# Reshaping a minibinder for an integron-associated effector binding protein

The surface covered by this 85-residue minibinder ran across helices, strands and loops of its target, an integron-associated effector binding protein domain-containing protein. It offered aromatic side chains, glycine-rich stretches and scattered charges. The binder laid its second helix along this surface, with support from its first.

Target sequence: MANYTIEEKDSFVVLGFGTELKSDYTDYMGINKEKADFWHAVNEDGRLDALKAVATNDYIFIVNEAVNNKMMHYAGVLTDETLPEATRVIQFPKGEYVVVKGEAPTAEELANTVTGIAFGQALQEATDYAYVGGPNAAVVMDQQNGQVYGEMWIPVIKK

Starting binder sequence: SLEELIKKLENLSREMKKGLKFLKKKAKGMSGLNKLMAKSLFNDIYFYFHSQQREELRKYLESQGVSEKDIKKAIKLFDEVLKNS

Predicted complex (target, then binder):
């Protein structure tokens, strides 16, 4: 039985840099490599630092969204500001969210863990709620003693 | 015991398949964009369950007194089997 909660959240905006995931969705290794390569690049080329400079808190958002028939993956922060480079403003709705909390040694493992639990187990168990699409995010919230802490946030509607 | 490990790994594989099947069924009833969104997350389900199987393998090997060097070697082989499947 997966540990999850249903939490009501006000609307918020995430500013992110994104990449298209081009591997077939059944190529789990290919998709994972594209995500890893993207995060390595944004860490090394200053894009993540640019996001952090305008962030209103310390959370890092790992966002999944389908846009224009593309599977998109984003590195983002909570902010009302914009950046001059090509970035995406991702609107998260006011409403109820399935929330899965977790921890892992790395942000990559955290994202896989909380996202995998949420979509692989928790949504099946949350029978009073429907996942109808839209953006979702693994949120990196804290890092202490070699562990990364965070949550998966999935907008849902009550059936 | 080895039988208990095999049973745990089989259970995790079954739960993974159940989760993948549920998400696929859910996506079938969605619009094209939402269906595509759901498909982008299959790898997360896969790697979550693989990490649980890896942890069970490590626990078993530790319980058998296997050295950390040999545990790392076994984990590497386990991960390589995944890449080829």

All structures and binding outcomes here were computed predictions, and none was measured experimentally. Each step made one or more swaps in the template, meaning the best design so far, and was compared with it.

## Step 1: L41G and Y46F

With L41G and Y46F, the design was expected to be a much weaker binder. In helix 2, Leu41 had packed against the target's Asn64 and Phe119, and Tyr46 against its Tyr28. Glycine removed a side chain and phenylalanine only a hydroxyl, but their effects could not be separated, and no reliable pose emerged. The template stayed.

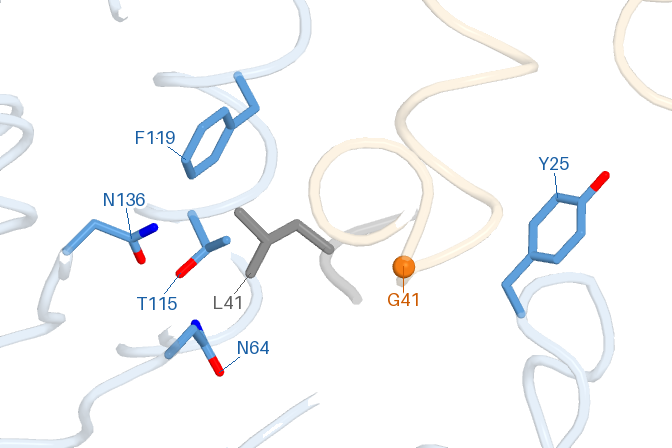
L41G near target Asn64, Thr115 and Phe119, with the old side chain gray, the new one orange and target residues blue. These views use one predicted model apiece and draw its polar contacts as dashes; only those that persist from model to model count as bonds in the text.

## Step 2: F22W and F42I

Pairing F22W with F42I also gave a much weaker predicted binder. Phe22 in helix 1 had rested on the target's Leu123 and Gln124, and Phe42 in helix 2 on its Tyr25 and Tyr28. Enlarging one ring or removing the other may have spoiled the fit. The variant, which could not be placed confidently, was dropped.

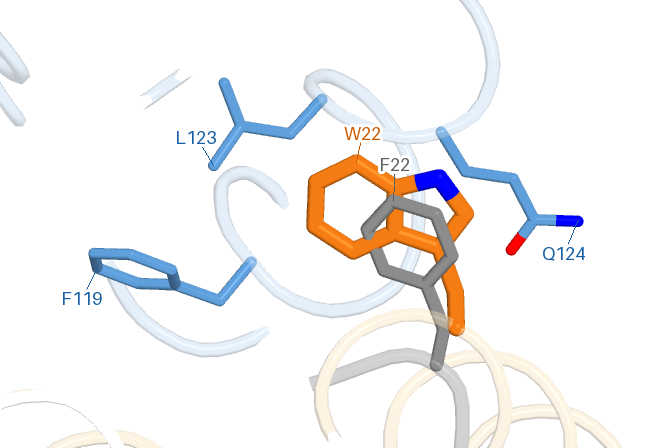
F22W beside target Phe119, Leu123 and Gln124.

## Step 3: L20S

L20S alone was expected to weaken binding greatly. Leu20 in helix 1 had only grazed the target's Tyr28, so its contacts did not explain the result. Polar serine may have loosened the binder's own core, although the pose was too uncertain to tell. Leucine was kept.

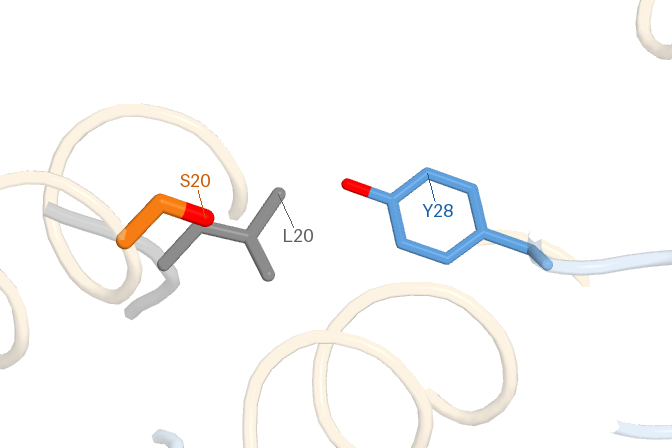
L20S near target Tyr28.

## Step 4: G19Q, L23Y, F42I and I45Q

Together, G19Q, L23Y, F42I and I45Q made a weaker predicted binder and were not retained. The binder's Leu23 and Ile45 had both covered target Phe119, with binder Gly19 close by, while Phe42 met the target's Tyr25 and Tyr28. Added bulk and polarity around Phe119 may have hurt, but there was no dependable pose to confirm it.

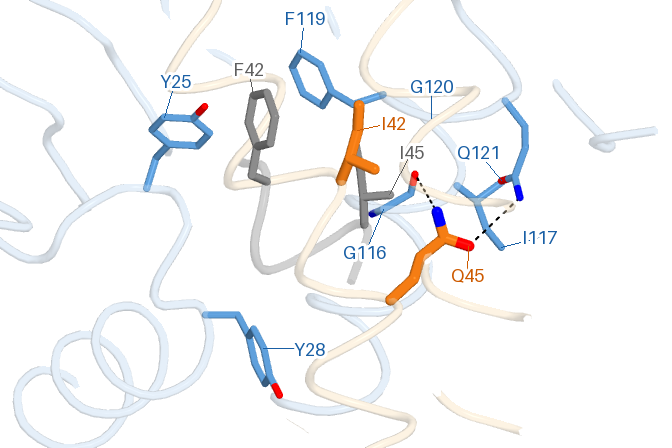
I45Q and F42I with target Tyr25, Tyr28, Phe119 and Gly120.

## Step 5: K26L, M37A, F42N and N43Y

A much weaker binder was expected from K26L, M37A, F42N and N43Y. The swaps removed a positive charge near target Lys159, but also replaced Met37, which lay on target Asn64 and Glu65, the ring of Phe42, and Asn43, which hydrogen-bonded to target Lys35. The pose was unresolved and no single swap could be blamed. The template stood.

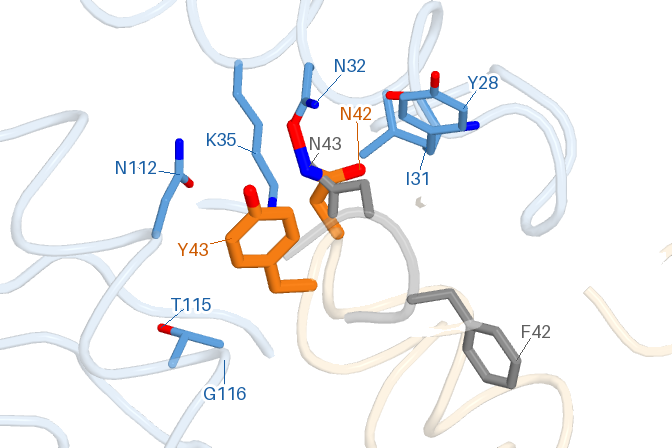
N43Y and F42N among target Tyr28, Ile31, Asn32 and Lys35.

## Step 6: S40M

The S40M variant was expected to be a far weaker binder and was set aside. Ser40 in helix 2 had sat against the target's Met71. A long methionine probably lacked room there, though the variant gave no trustworthy pose in which to check.

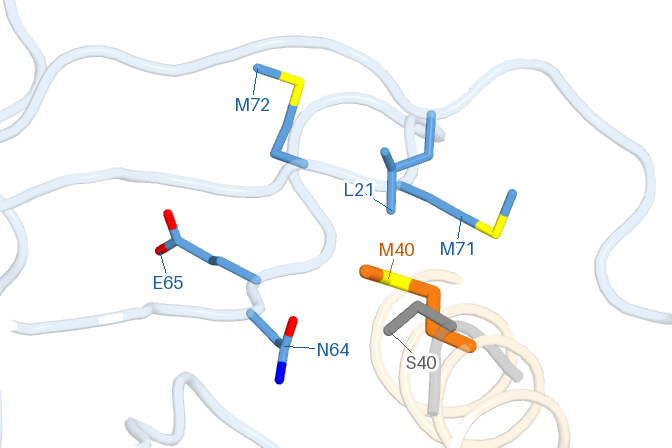
S40M beside target Asn64, Glu65 and Met71.

## Step 7: F22R and F47W

Predicted binding fell sharply with F22R and F47W, and neither was kept. Arginine put a charge where Phe22 had met target Leu123, while tryptophan enlarged a ring already surrounded by the target's Tyr28, Met29, Asn32 and Asn112. Either could explain why no clear pose formed.

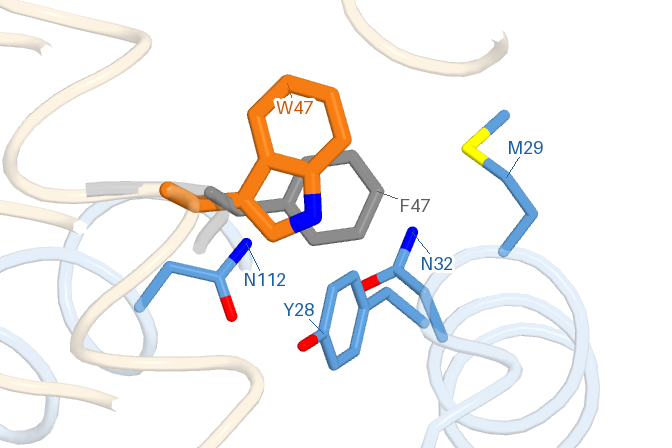
F47W, laid onto the earlier design's pose, with target Tyr28, Met29, Asn32 and Asn112.

## Step 8: K26L, M37A, Y46K and E55K

Combining K26L, M37A, Y46K and E55K was expected to give a much weaker binder. Lys26 had been near target Lys159, and Glu55 had no lasting partner. Losing Met37's packing on the target strand or Tyr46's on target Tyr28 may have mattered, but the uncertain pose left the cause open. The template was unchanged.

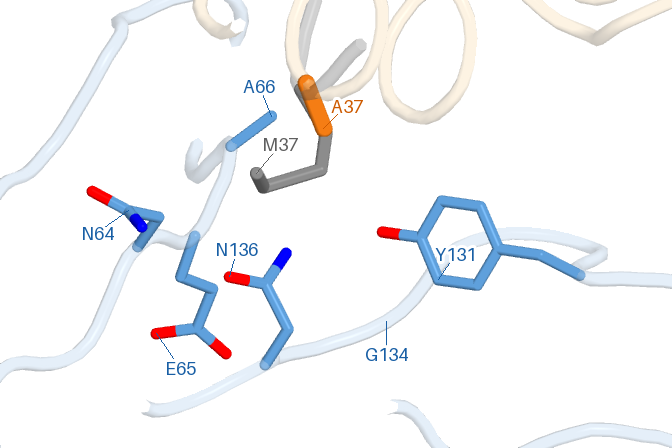
M37A near target Asn64, Glu65, Ala66 and Tyr131.

## Step 9: K26F

On its own, K26F produced a far weaker predicted binder. Removing the like charge between this helix 1 lysine and target Lys159 might have been helpful, so the old contact did not explain the loss. With no reliable pose, a poor fit for the rigid ring remained a guess. Lysine stayed.

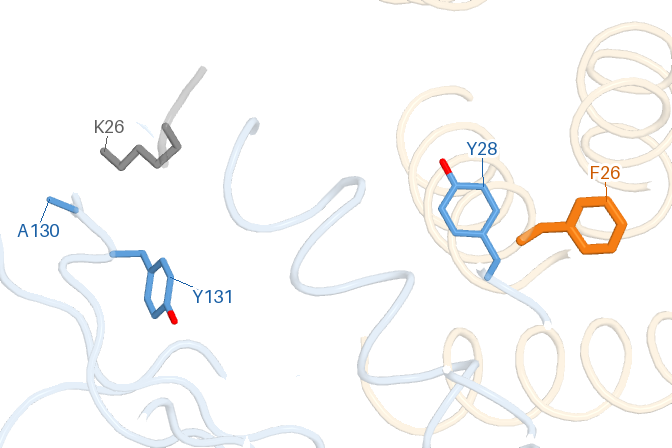
K26F, laid onto the earlier design's pose, with target Tyr28, Ala130 and Tyr131.

## Step 10: F22L and K39V

F22L with K39V was expected to bind much more weakly and was discarded. Leucine offered less surface than Phe22 to target Leu123 and Gln124. Valine, which suits helices poorly, replaced a lysine that had reached target Tyr25. Either change may have contributed, and the binder's placement became uncertain.

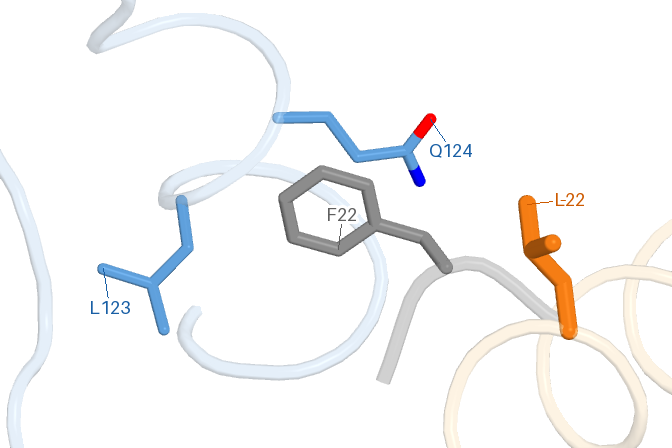
F22L, laid onto the earlier design's pose, with target Leu123 and Gln124.

## Step 11: L33S and E55K

With L33S and E55K, the design was expected to be a stronger binder. Leu33, early in helix 2, had packed against the target's Ala66 and Asn68. Serine kept the Ala66 contact and hydrogen-bonded to the backbone of target Asn69. Farther along, Lys55 brushed target Glu109, suggesting a better charge match than glutamate had offered. Neither swap was isolated, and both entered the template.

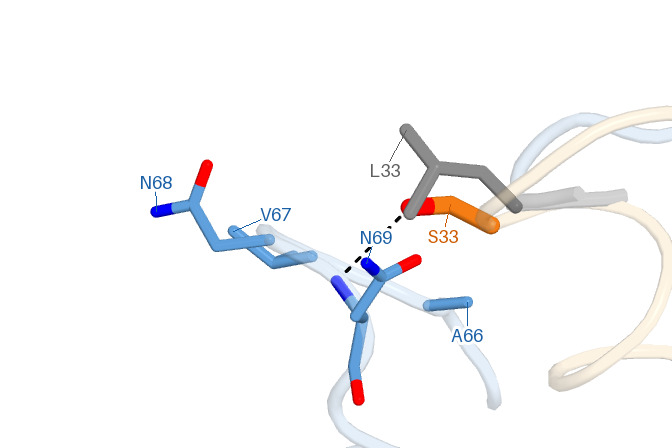
L33S beside target Ala66, Asn68 and Asn69.

## Step 12: K39L

K39L left predicted binding about the same. Leucine leaned on the target's Tyr25 as lysine had, suggesting that this contact relied on the hydrocarbon part of the side chain more than its charge. The binder's Met37 lost touch with target Tyr131, and the template kept Lys39.

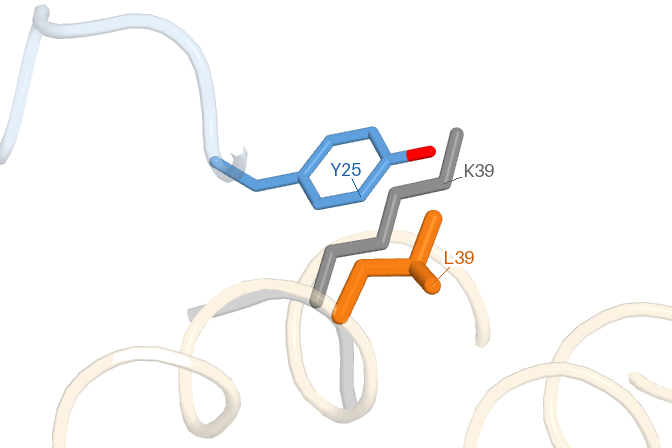
K39L beside target Tyr25.

## Step 13: F22M and Y48L

A far weaker binder was expected after F22M and Y48L, so neither was adopted. Tyr48 had lain across the target's Thr113, Gly116 and Ile117, and Phe22 against its Leu123 and Gln124. A helical glycine leaves a shallow surface that suits a flat ring, and leucine may have covered it poorly. Both rings went at once, however, and no convincing pose remained.

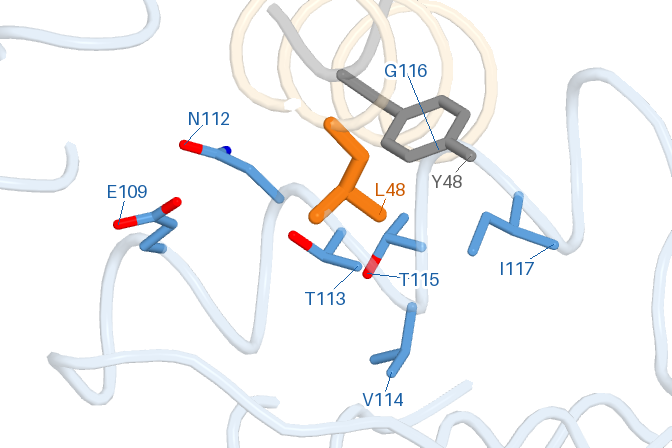
Y48L, laid onto the earlier design's pose, with target Thr113, Gly116 and Ile117.

## Step 14: I45F

The single swap I45F made a much weaker predicted binder. Ile45 had packed against target Phe119 and Gly120, whereas phenylalanine met Gly116 and Gly120. Helix 2 gained contacts with target Thr115 and Glu109, but the binder's Lys18, Phe22 and Met30 lost theirs with target Gln124, Leu123 and Tyr131, respectively. The larger ring may have levered helix 1 and the following loop away. Isoleucine was retained.

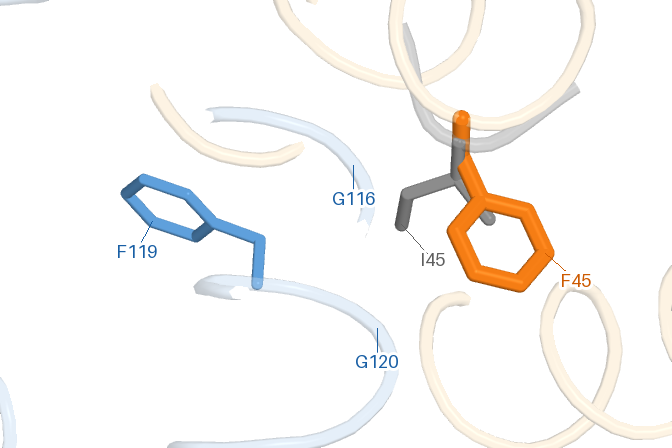
I45F against target Gly116, Phe119 and Gly120.

## Step 15: M37S

M37S was expected to weaken binding greatly. Met37 had reached the target's Glu65, Ala66 and Tyr131, but serine held no steady contact. The pose shifted, and binder Asn34 lost a hydrogen bond to the backbone of target Gly134. A short polar group apparently could not replace methionine's packing in this template, which stayed as it was.

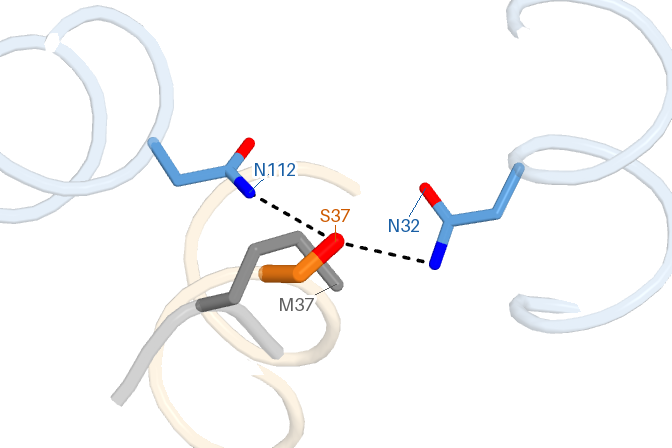
M37S, with the old binder laid onto the new pose, and target Asn32 and Asn112.

## Step 16: F47I

The F47I variant was expected to be a stronger binder and became the template. Phe47 had touched the target's Tyr28, Met29 and Asn32, while isoleucine met its Asn32 and Asn112. Elsewhere, the binder's Leu23, Leu36 and Met37 gained packing on target Tyr131, Ala66 and Gly134, respectively, although other contacts disappeared, including the hydrogen bond from binder Ser33. The benefit may have come from resettling across the interface.

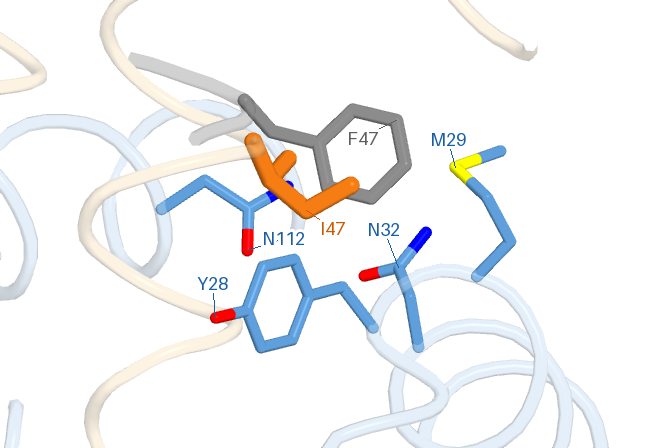
F47I among target Tyr28, Met29, Asn32 and Asn112.

## Step 17: L41G, F42L, Y46R and I47F

Together, L41G, F42L, Y46R and I47F gave a stronger predicted binder, and all were carried forward. Arg46 preserved tyrosine's packing on target Tyr28 and added a hydrogen bond to the backbone of target Thr26, a natural role for a long side chain tipped with donors. The restored Phe47 regained target Tyr28 and Met29. Gly41 and Leu42 only skimmed target Phe119 and Tyr25, where their predecessors had packed.

The binder's Asn43 switched its hydrogen bond from target Lys35 to Asn32, its His50 bonded to target Tyr28, and its Met37 reached target Met71, while helix 1 lost some packing. The new polar contacts may have outweighed the losses, but no swap could take sole credit. L41G had also appeared in step 1, so its effect probably depended on its neighbors.

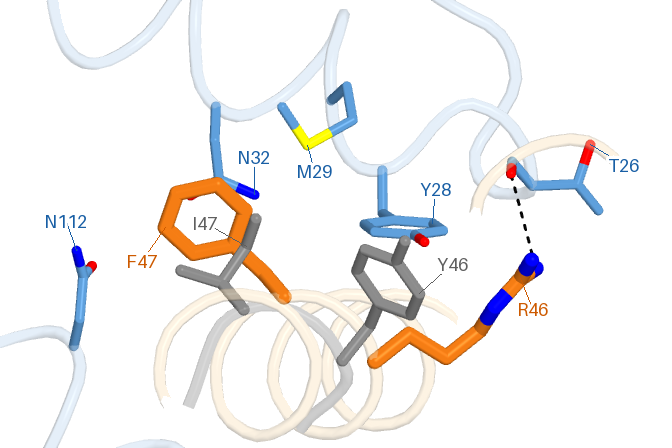
I47F and Y46R with target Thr26, Tyr28, Met29 and Asn32.

## Step 18: M37A and F47I

After M37A and F47I, the design was expected to bind about as well as the template, which was kept. Met37 had spread over the target's Asn64 to Ala66, Met71, Gly133 and Gly134, whereas alanine made only glancing contacts. Ile47 gave up target Met29. New hydrogen bonds from binder Ser33 to target Asn68 and Asn69, and renewed packing of binder Leu23 on target Phe119, may have compensated.

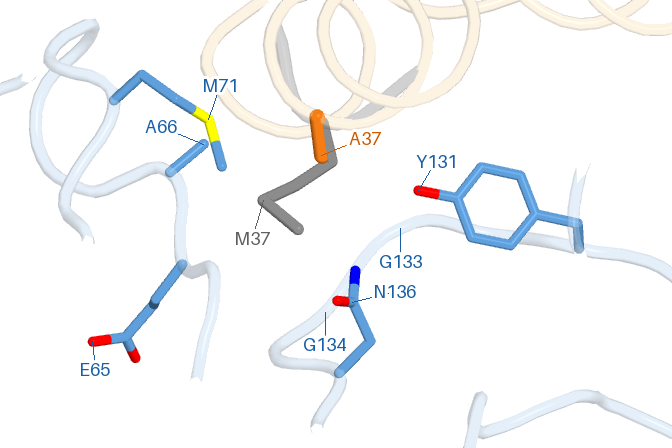
M37A near target Ala66, Met71, Tyr131 and Gly133.

## The resulting design and the target's preferences

The best design came from step 17 and differed from the start by L33S, L41G, F42L, Y46R and E55K. It was expected to be a much stronger binder than the start, and its interface was predicted with confidence.

Final binder sequence: SLEELIKKLENLSREMKKGLKFLKKKAKGMSGSNKLMAKSGLNDIRFYFHSQQRKELRKYLESQGVSEKDIKKAIKLFDEVLKNS

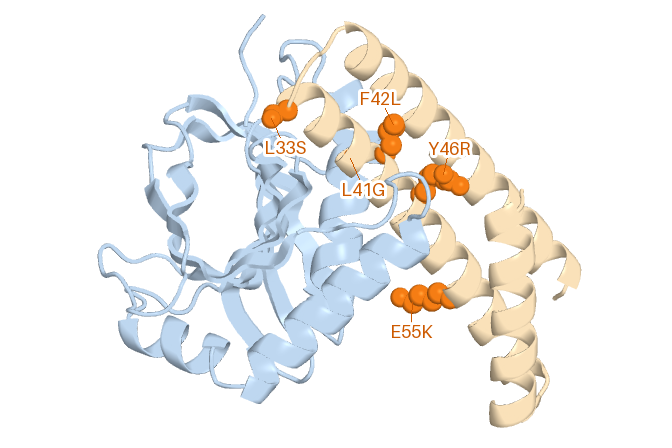
The whole final complex, with the target pale blue, the binder pale orange and side chains that differ from the start as orange spheres.

The predictions favored an interface carried by helix 2. Nonpolar Leu36 and Met37 and a small Ser40 covered the target's strands around Met71. Aliphatic Ile45 and aromatic Tyr48 fitted the target helix bearing Gly116 and Gly120, with support from the binder's Phe22 in helix 1. Binder position 47 accepted phenylalanine or isoleucine, and position 39 lysine or leucine.

Around this packing, the favored designs matched polar groups. The binder's Asn34 and Arg46 bonded to target backbone, its Asp44 and Lys55 formed salt bridges with target Lys35 and Glu109, and a small serine occupied its position 33.

The clearest changes to avoid, each predicted to weaken binding alone, were methionine at binder position 40, phenylalanine at 26 or 45, and serine at 20 or 37. Every variant that replaced Phe22 or Tyr48 also fared poorly, though always alongside another swap. Overall, the predictions favored keeping the close-fitting center uncrowded and adding hydrogen bonds and complementary charge at its edges.